Predicted determinants of minibinder recognition of a Pseudonocardia GNAT-family acetyltransferase

The target is an acetyltransferase (GNAT) family protein from Pseudonocardia.

Target sequence: MTARPVLDPAGLDTPFADLWVAVIRAGGAVGFAPDAPEAEIRGLAARSLDEVRAGRLHMIALGGPEDLDGVVFLQPGGGPVVEHRATVLRLMVHPERQGRGLGRLLLAAAVDRARALGLTQLLLSARGGTGLPAFYRHLGWTEVGRFPRALRLGPADWRDEHWFQLDL

Starting binder sequence: SLADFLRRFFSAYQDGGSEAALRRLIEDERRVAREEGELSPEVEAIFEQLERAAEEGEDEIELAERVARLLEMVGDEDAEAVVAEFVI

Folding the sequences together gives this model.
Amino acid sequence: MTARPVLDPAGLDTPFADLWVAVIRAGGAVGFAPDAPEAEIRGLAARSLDEVRAGRLHMIALGGPEDLDGVVFLQPGGGPVVEHRATVLRLMVHPERQGRGLGRLLLAAAVDRARALGLTQLLLSARGGTGLPAFYRHLGWTEVGRFPRALRLGPADWRDEHWFQLDL
Amino acid sequence: SLADFLRRFFSAYQDGGSEAALRRLIEDERRVAREEGELSPEVEAIFEQLERAAEEGEDEIELAERVARLLEMVGDEDAEAVVAEFVI
Repeated sequence: MTARPVLDPAGLDTPFADLWVAVIRAGGAVGFAPDAPEAEIRGLAARSLDEVRAGRLHMIALGGPEDLDGVVFLQPGGGPVVEHRATVLRLMVHPERQGRGLGRLLLAAAVDRARALGLTQLLLSARGGTGLPAFYRHLGWTEVGRFPRALRLGPADWRDEHWFQLDL
Repeated sequence: SLADFLRRFFSAYQDGGSEAALRRLIEDERRVAREEGELSPEVEAIFEQLERAAEEGEDEIELAERVARLLEMVGDEDAEAVVAEFVI
């Protein structure tokens, strides 16, 4: 089972949007509250693939159009003083495939891709109260910041946002 | 270890394990923890949450997040990291 760069996301528009909706409805911590409107999730998924087509976002996928198990993205720095780094975004695994090490596999593939692109630093954020900060620490990422109550999932549900760095 | 137990429990829970099978996993680990003097109130609260989930069939991601928050009180980062794999 191999995660690999996706240079042309043809055929992935519907499967990727379906994946993201499934992850959010299962409680996944990737950009939306659990009850976010499905149309908003599908809209961002479509715009994300447009960014991949435009070369502004790098996609790594596990599986293909018929059986998309997971994805992760690299967003390169957007200016001269940040050309050495990228942000890891939207690491997600299909709910039926979670708990099997596929998240680690996808993240490792993103790191490998970043090295192949000549990058020397990666950043990511993790939602507090999910175990994800411990997950990234266990994988050797260094927490470099925490923004208290930076994420609002609902009126009484505020989460810290933890920022991590990996030097390549 | 608690991390090893939680990996076994959540794998079985995700795969649709019966209430009886899930309770057996919890009972075995509770016994070991008691015998080793490691059954703190915080760890017992985790076992109680897992027993309730086995009975009621709660969504595994919601359960994993709730257990992860309890594990912050225990301070077992290996266990936290294991549980996080079931939300990603």

All structures, and the direction of every change in binding, were computed and have not been confirmed by measurement.

The first variant carried three changes to the binder, R69Y, E85N and F86Y. In the starting design, R69 on helix 4 lay against target G129, with its positive charge near that of R159. On helix 5, E85 formed a salt bridge with target R104, shared a backbone-to-backbone hydrogen bond with G99 and rested on F135, while F86 covered G99. The variant was a far poorer predicted binder, and the starting design remained the incumbent. None of the three new side chains could be placed reliably. Asparagine has no charge to pair with R104, which may have contributed, but the changes were not separated.

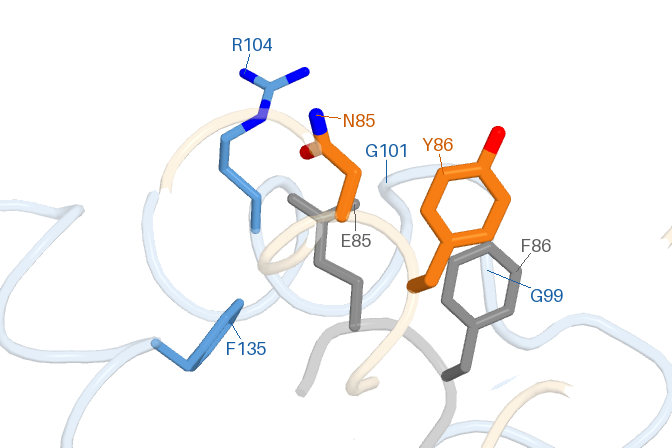
Close-up of E85N and F86Y with target residues G99, G101, R104 and F135; the old side chains are gray, the new ones orange and the target's residues blue. These views use one predicted model apiece and draw its polar contacts as dashes; the description keeps to bonds found in a majority of the models.

The next variant combined D59F, R69N and A84L. Binder D59, in a loop, made only marginal contact with target A26; R69 lay on G129 near R159; and A84, on helix 5, fitted against G131, L132 and F135. The modelled interface deteriorated greatly, so the incumbent was kept. The model gave no dependable position for the new residues. Leucine is much larger than alanine and may have been hard to fit at position 84, though the other two changes could equally have mattered.

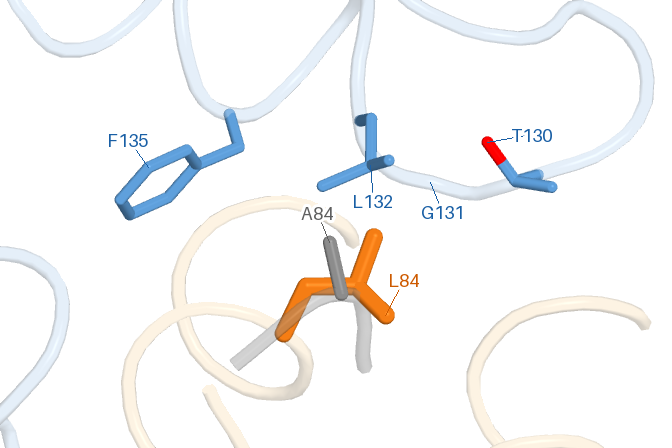
Close-up of A84L with target residues T130, G131, L132 and F135.

D15T was tested alone. Binder D15, on helix 1, formed a salt bridge with target R100. The change was predicted to impair binding, and D15 was retained. T15 had no trustworthy placement. The likely reason is charge: threonine is neutral and cannot replace the ionic partner that aspartate offered to R100.

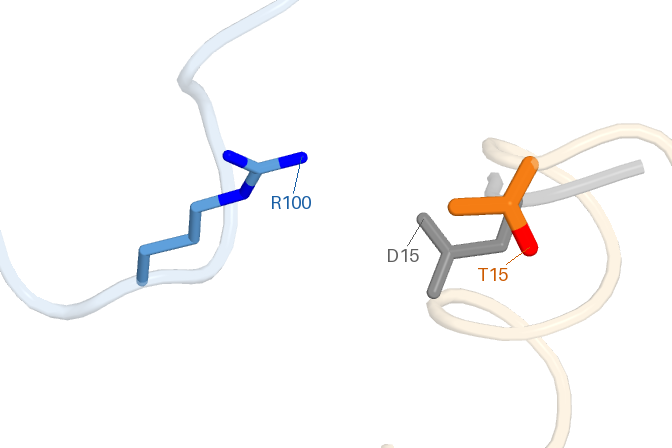
Close-up of D15T with target residue R100.

Another variant brought together E77V, D78T and F86Y, all on helix 5. Binder E77 formed a salt bridge with target R137, D78 hydrogen-bonded to H138, and F86 covered G99. There was a large predicted loss, and the incumbent stood. The predicted complex was too uncertain to assign new contacts. Valine cannot pair with the charge of R137, a plausible contributor, but the result belongs to the three changes jointly.

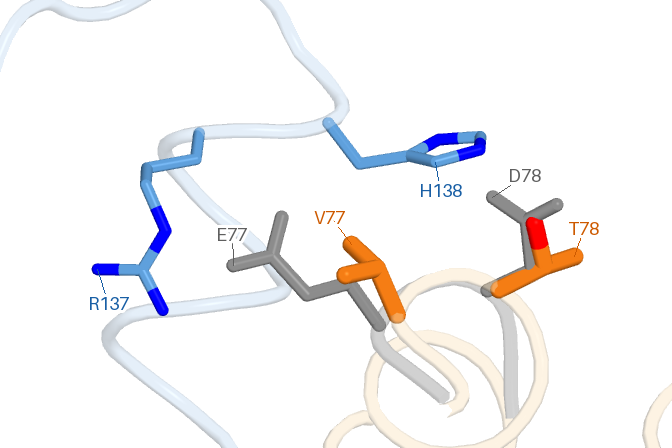
Close-up of E77V and D78T, laid onto the earlier design's pose, with target residues R137 and H138.

I88Q was a single change in the loop at the binder's C-terminal end. I88 rested against target L91, L132 and F135. The variant was predicted to bind far worse and was not carried forward. Q88 could not be located with confidence. Glutamine is polar where isoleucine was greasy, so it probably suits this hydrophobic patch of the target poorly.

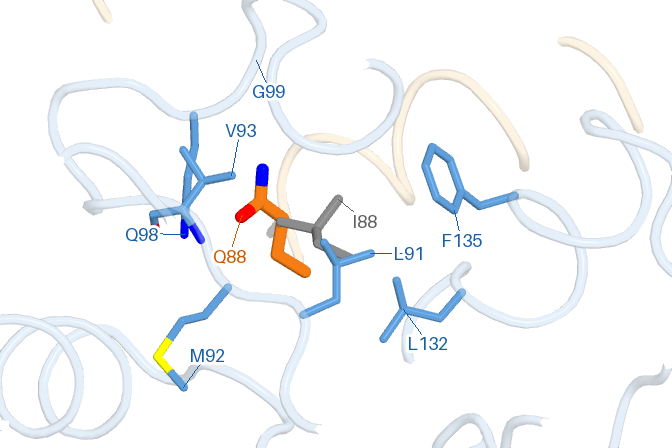
Close-up of I88Q, laid onto the earlier design's pose, with target residues L91, M92, V93, Q98, G99, L132 and F135.

Q14R, F86Y and I88V were then combined. Binder Q14, on helix 1, used its side chain to hydrogen-bond to the backbone of target Q98; F86 covered G99; and I88 sat against L91, L132 and F135. The modelled interface deteriorated, leaving the incumbent in place. No reliable contacts emerged for the new residues. The hydroxyl that tyrosine adds may have been unwelcome beside G99, but this variant cannot separate that effect from those at positions 14 and 88.

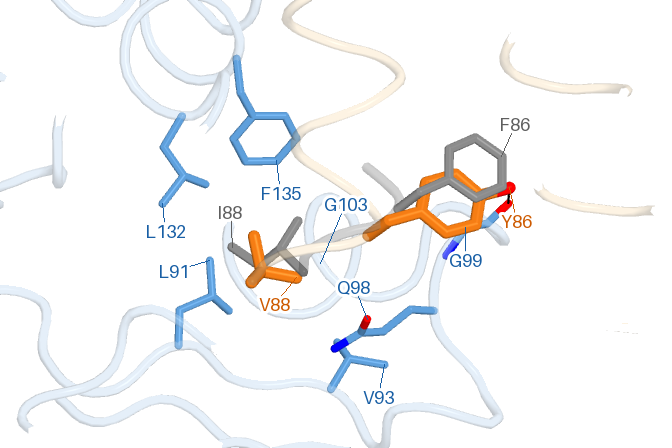
Close-up of I88V and F86Y with target residues L91, V93, Q98, G99, G103, L132 and F135.

A related variant kept Q14R and I88V but paired them with E55R. In the incumbent, Q14 reached the backbone of target Q98 and I88 lay on the L91, L132 and F135 patch, whereas E55, on helix 3, had no lasting contact with the target. The result was a predicted loss, and the incumbent was unchanged. The new side chains were again poorly resolved, and the contacts do not show which change was responsible.

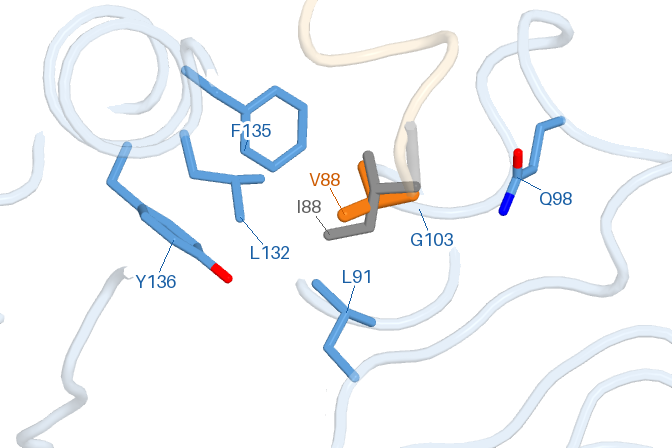
Close-up of I88V with target residues L91, Q98, G103, L132, F135 and Y136.

I61S, E80R and E85D were made together. Binder I61, on helix 4, lay against target A26, G27 and Q98; E80, on helix 5, touched A134; and E85 bridged to R104 while also contacting G99 and F135. The variant was predicted to bind far worse, so all three original residues stayed. No firm placement was obtained for their replacements. Serine offers less surface than isoleucine, which may have weakened the contact around A26, but the loss cannot be assigned to one position.

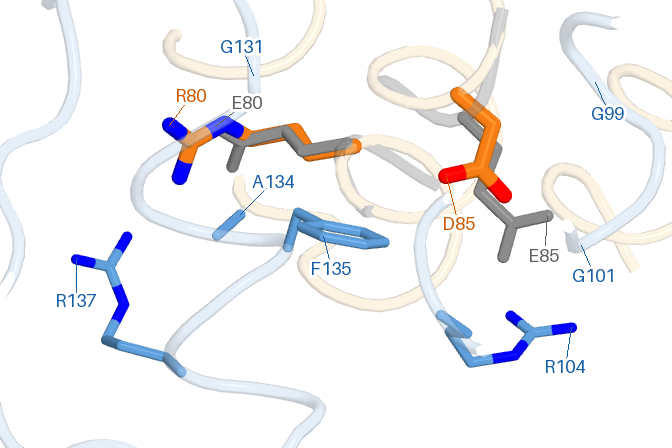
Close-up of E85D and E80R, laid onto the earlier design's pose, with target residues G99, G101, R104, G131, A134, F135 and R137.

At the end of helix 5 and in the following loop, a variant carried E85Q, V87T and I88V. E85 paired with target R104 and contacted G99 and F135, V87 rested on L132, and I88 met L91, L132 and F135. Binding was predicted to be strongly impaired, and the incumbent was retained. The new contacts were unresolved. Glutamine keeps much of glutamate's size but loses the charge facing R104, one possible factor among three.

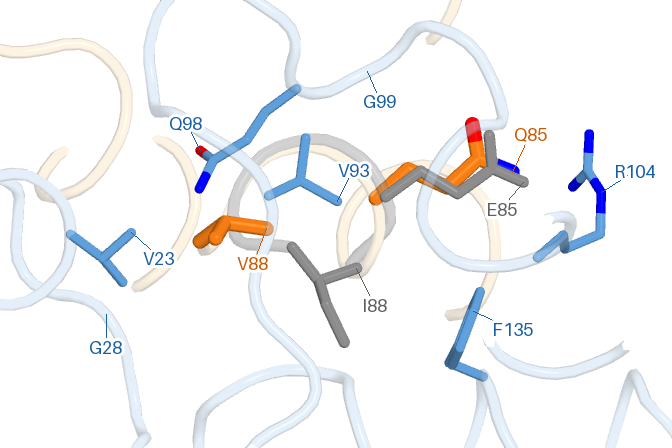
Close-up of I88V and E85Q, laid onto the earlier design's pose, with target residues V23, G28, V93, Q98, G99, R104 and F135.

E80F was examined by itself. Binder E80 touched target A134 from helix 5. This single change produced a large predicted loss, and E80 was kept. F80 had no dependable placement. The modest contact made by E80 does not fully explain so large an effect; the bulk of phenylalanine may have been difficult to accommodate.

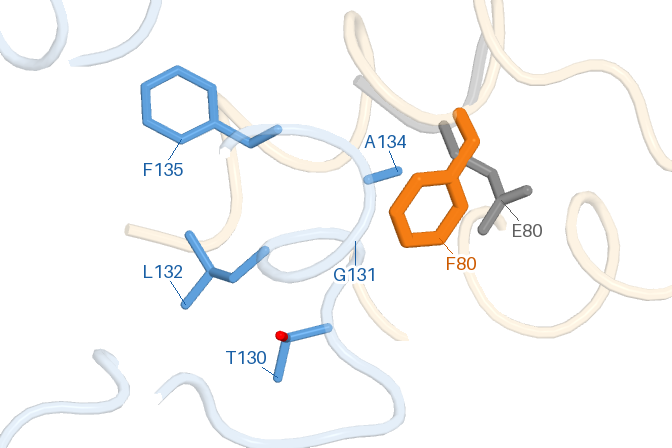
Close-up of E80F, laid onto the earlier design's pose, with target residues T130, G131, L132, A134 and F135.

Three helix 5 changes followed in one variant: E80D, A81F and F86L. Binder E80 touched target A134, A81 lay against H138, and F86 covered G99. The variant was a much poorer predicted binder and did not replace the incumbent. Its new contacts could not be read with confidence. Phenylalanine is far larger than alanine and may have crowded the surface near H138, but its effect was not isolated.

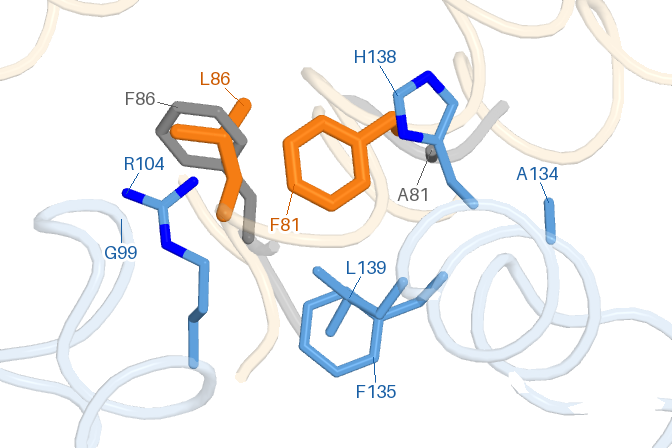
Close-up of A81F and F86L with target residues G99, R104, A134, F135, H138 and L139.

E65Q altered one residue on helix 4. Binder E65 made only marginal contact with target G27, G129, T130 and R159. The modelled interface improved greatly, and the variant became the incumbent. Q65 lay on G27, and its side chain hydrogen-bonded to the backbones of A26 and G27. Elsewhere, the binder's I61 reached P95, R69 reached R159 and E72 reached G129. A neutral amide probably suits this stretch of exposed backbone better than a carboxylate.

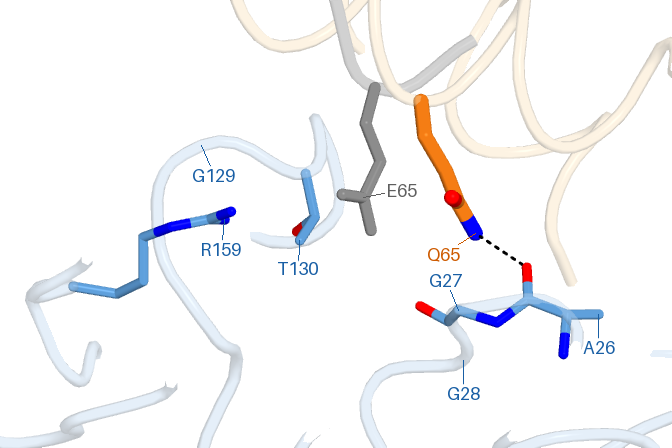
Close-up of E65Q with target residues A26, G27, G28, G129, T130 and R159.

From this new incumbent, a variant combined D59E, I61Q and A84G. Binder D59 had no lasting target contact, I61 lay on target A26 and P95, and A84 lay on G131 and L132. The variant was predicted to bind better and was carried forward. Q61 rested on A26 and G27 and hydrogen-bonded to Q98; E59 remained without a steady contact, and G84 only grazed T130, G131 and L132. Q65 gave up its contacts with A26 and its packing on G27 but gained T130, while V87 also met T130 and I88 met V93. The polar side chain of Q61 may have helped by pairing with Q98, though the gain belongs to the set.

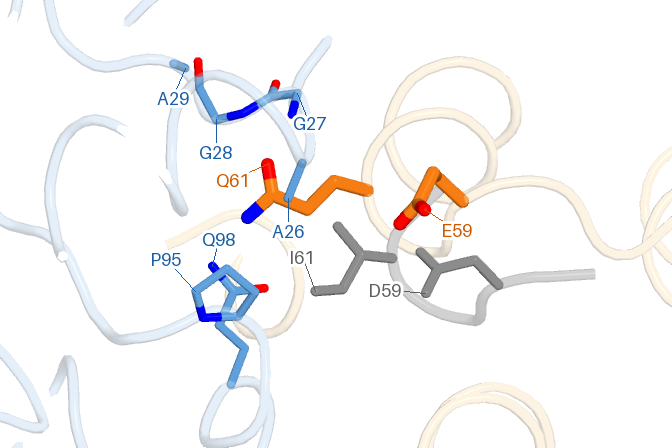
Close-up of I61Q and D59E with target residues A26, G27, G28, A29, P95 and Q98.

E77L, D78Q and G84M were next introduced together. Binder E77 paired with target R137, D78 hydrogen-bonded to H138, and G84 made slight contact with T130, G131 and L132. The predicted loss was large, and the incumbent held. None of the replacements settled into a reliable position. Leucine removes the charge that E77 offered to R137, which may have hurt, but the bulk added at position 84 is an equally open explanation.

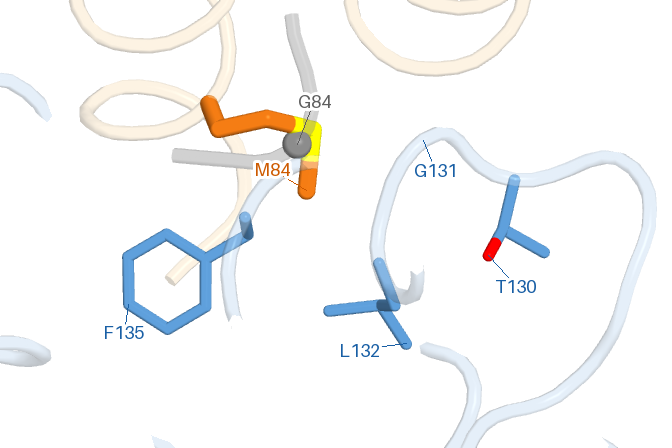
Close-up of G84M with target residues T130, G131, L132 and F135.

F86V tested position 86 alone. Binder F86 covered target G99. The change was predicted to impair binding severely, so phenylalanine stayed. V86 could not be placed confidently. Valine is much smaller and probably leaves G99 less well covered.

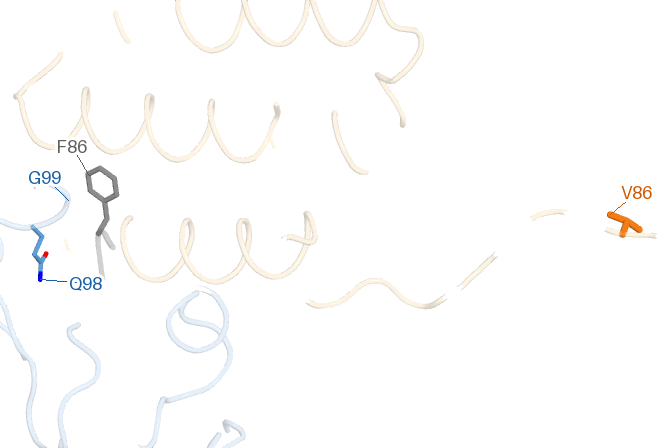
Close-up of F86V, laid onto the earlier design's pose, with target residues Q98 and G99.

D15E, Q61F and F86I formed another variant. Binder D15 paired with target R100, Q61 lay on A26 and G27 with a hydrogen bond to Q98, and F86 covered G99. Predicted binding was essentially unchanged, and the incumbent was retained. E15 lost its steady contact, but F61 spread over A26, G27, G28 and Q98, and I86 still covered G99. Q14 and Q65 shifted their hydrogen bonds to the backbones of G99 and A26, while E85 lost its backbone link to G99. The broad surface of F61 may have offset losses elsewhere.

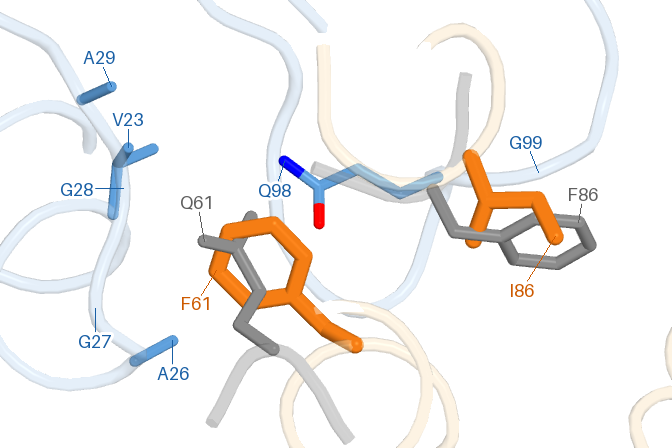
Close-up of Q61F and F86I with target residues V23, A26, G27, G28, A29, Q98 and G99.

D15Q, R69L and E80Q were combined. Binder D15 paired with target R100, R69 lay on G129 near R159, and E80 made slight contact with G131 and A134. The variant was predicted to bind far worse and was set aside. Q15 had no steady contact, L69 still lay on G129, and Q80 matched E80's slight contact. E77 gained A134 and H138, but Q65 lost T130. Loss of the charge opposite R100 may have contributed, although the three changes cannot be separated.

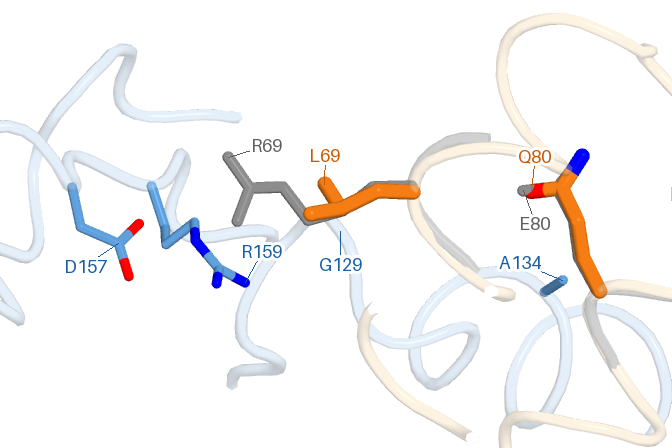
Close-up of R69L and E80Q with target residues G129, A134, D157 and R159.

Q14R, E62R and I88V were applied to the same incumbent. Binder Q14 hydrogen-bonded to target R100 and the backbone of Q98; E62, on helix 4, only brushed A26; and I88 lay on L91, V93, L132 and F135, with backbone hydrogen bonds to V93 and Q98. The modelled interface improved, and the variant became the incumbent. R14 reached the backbone of G99 and lay along R100 despite their like charges. R62 contacted A26, G27 and the backbone of R25. V88 kept L132 and F135, added G103 and took over the backbone link to G99 from E85. R69 gained a salt bridge with D157 and contact with R159, while V87 lost T130. The longer side chain of R62 probably helped by adding contacts where E62 had few.

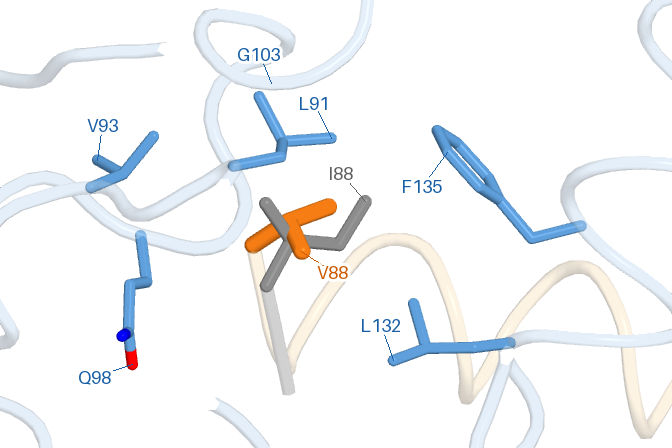
Close-up of I88V with target residues L91, V93, Q98, G103, L132 and F135.

This last incumbent was the best design overall, with a large predicted gain over the start. It carried Q14R, D59E, I61Q, E62R, E65Q, A84G and I88V.

Final binder sequence: SLADFLRRFFSAYRDGGSEAALRRLIEDERRVAREEGELSPEVEAIFEQLERAAEEGEEEQRLAQRVARLLEMVGDEDAEAVVGEFVV

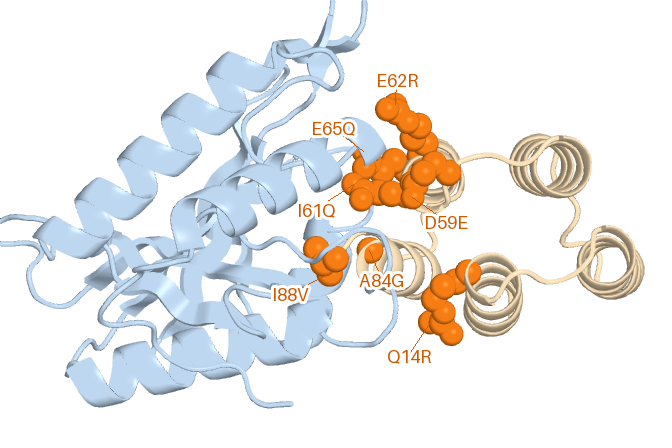
The whole final complex, with the target pale blue, the binder pale orange and the side chains that differ from the start shown as orange spheres.

For this target, the predictions favor a polar helix 4 against the loop around A26 to G28. Glutamine at binder position 65 has the clearest support, because E65Q was tested alone. Glutamine at 61 and arginine at 62 made useful contacts in improved variants, but only alongside other changes; phenylalanine at 61 also appeared tolerable. R69 is best kept, since every variant replacing it did worse, always with other changes present.

Facing target R100, an acid at position 15 is favored: D15T alone was harmful, while D15E appeared in a variant that broke even. On helix 5, the predictions favor keeping E77 and D78 near R137 and H138, and E85 near F135, though their replacements were never tested singly. E80 should not become phenylalanine. Position 84 seems to want a very small residue, as leucine and methionine appeared only in losing sets and glycine in a winning one.

At position 86, a large hydrophobic side chain over G99 is the safest choice; valine alone was costly, while isoleucine was tolerated in one combination. Position 88 needs a hydrophobic residue against L132 and F135, and glutamine should be avoided. Valine there, like arginine at 14, appeared in both losing and winning sets, so its value seems to depend on the surrounding design.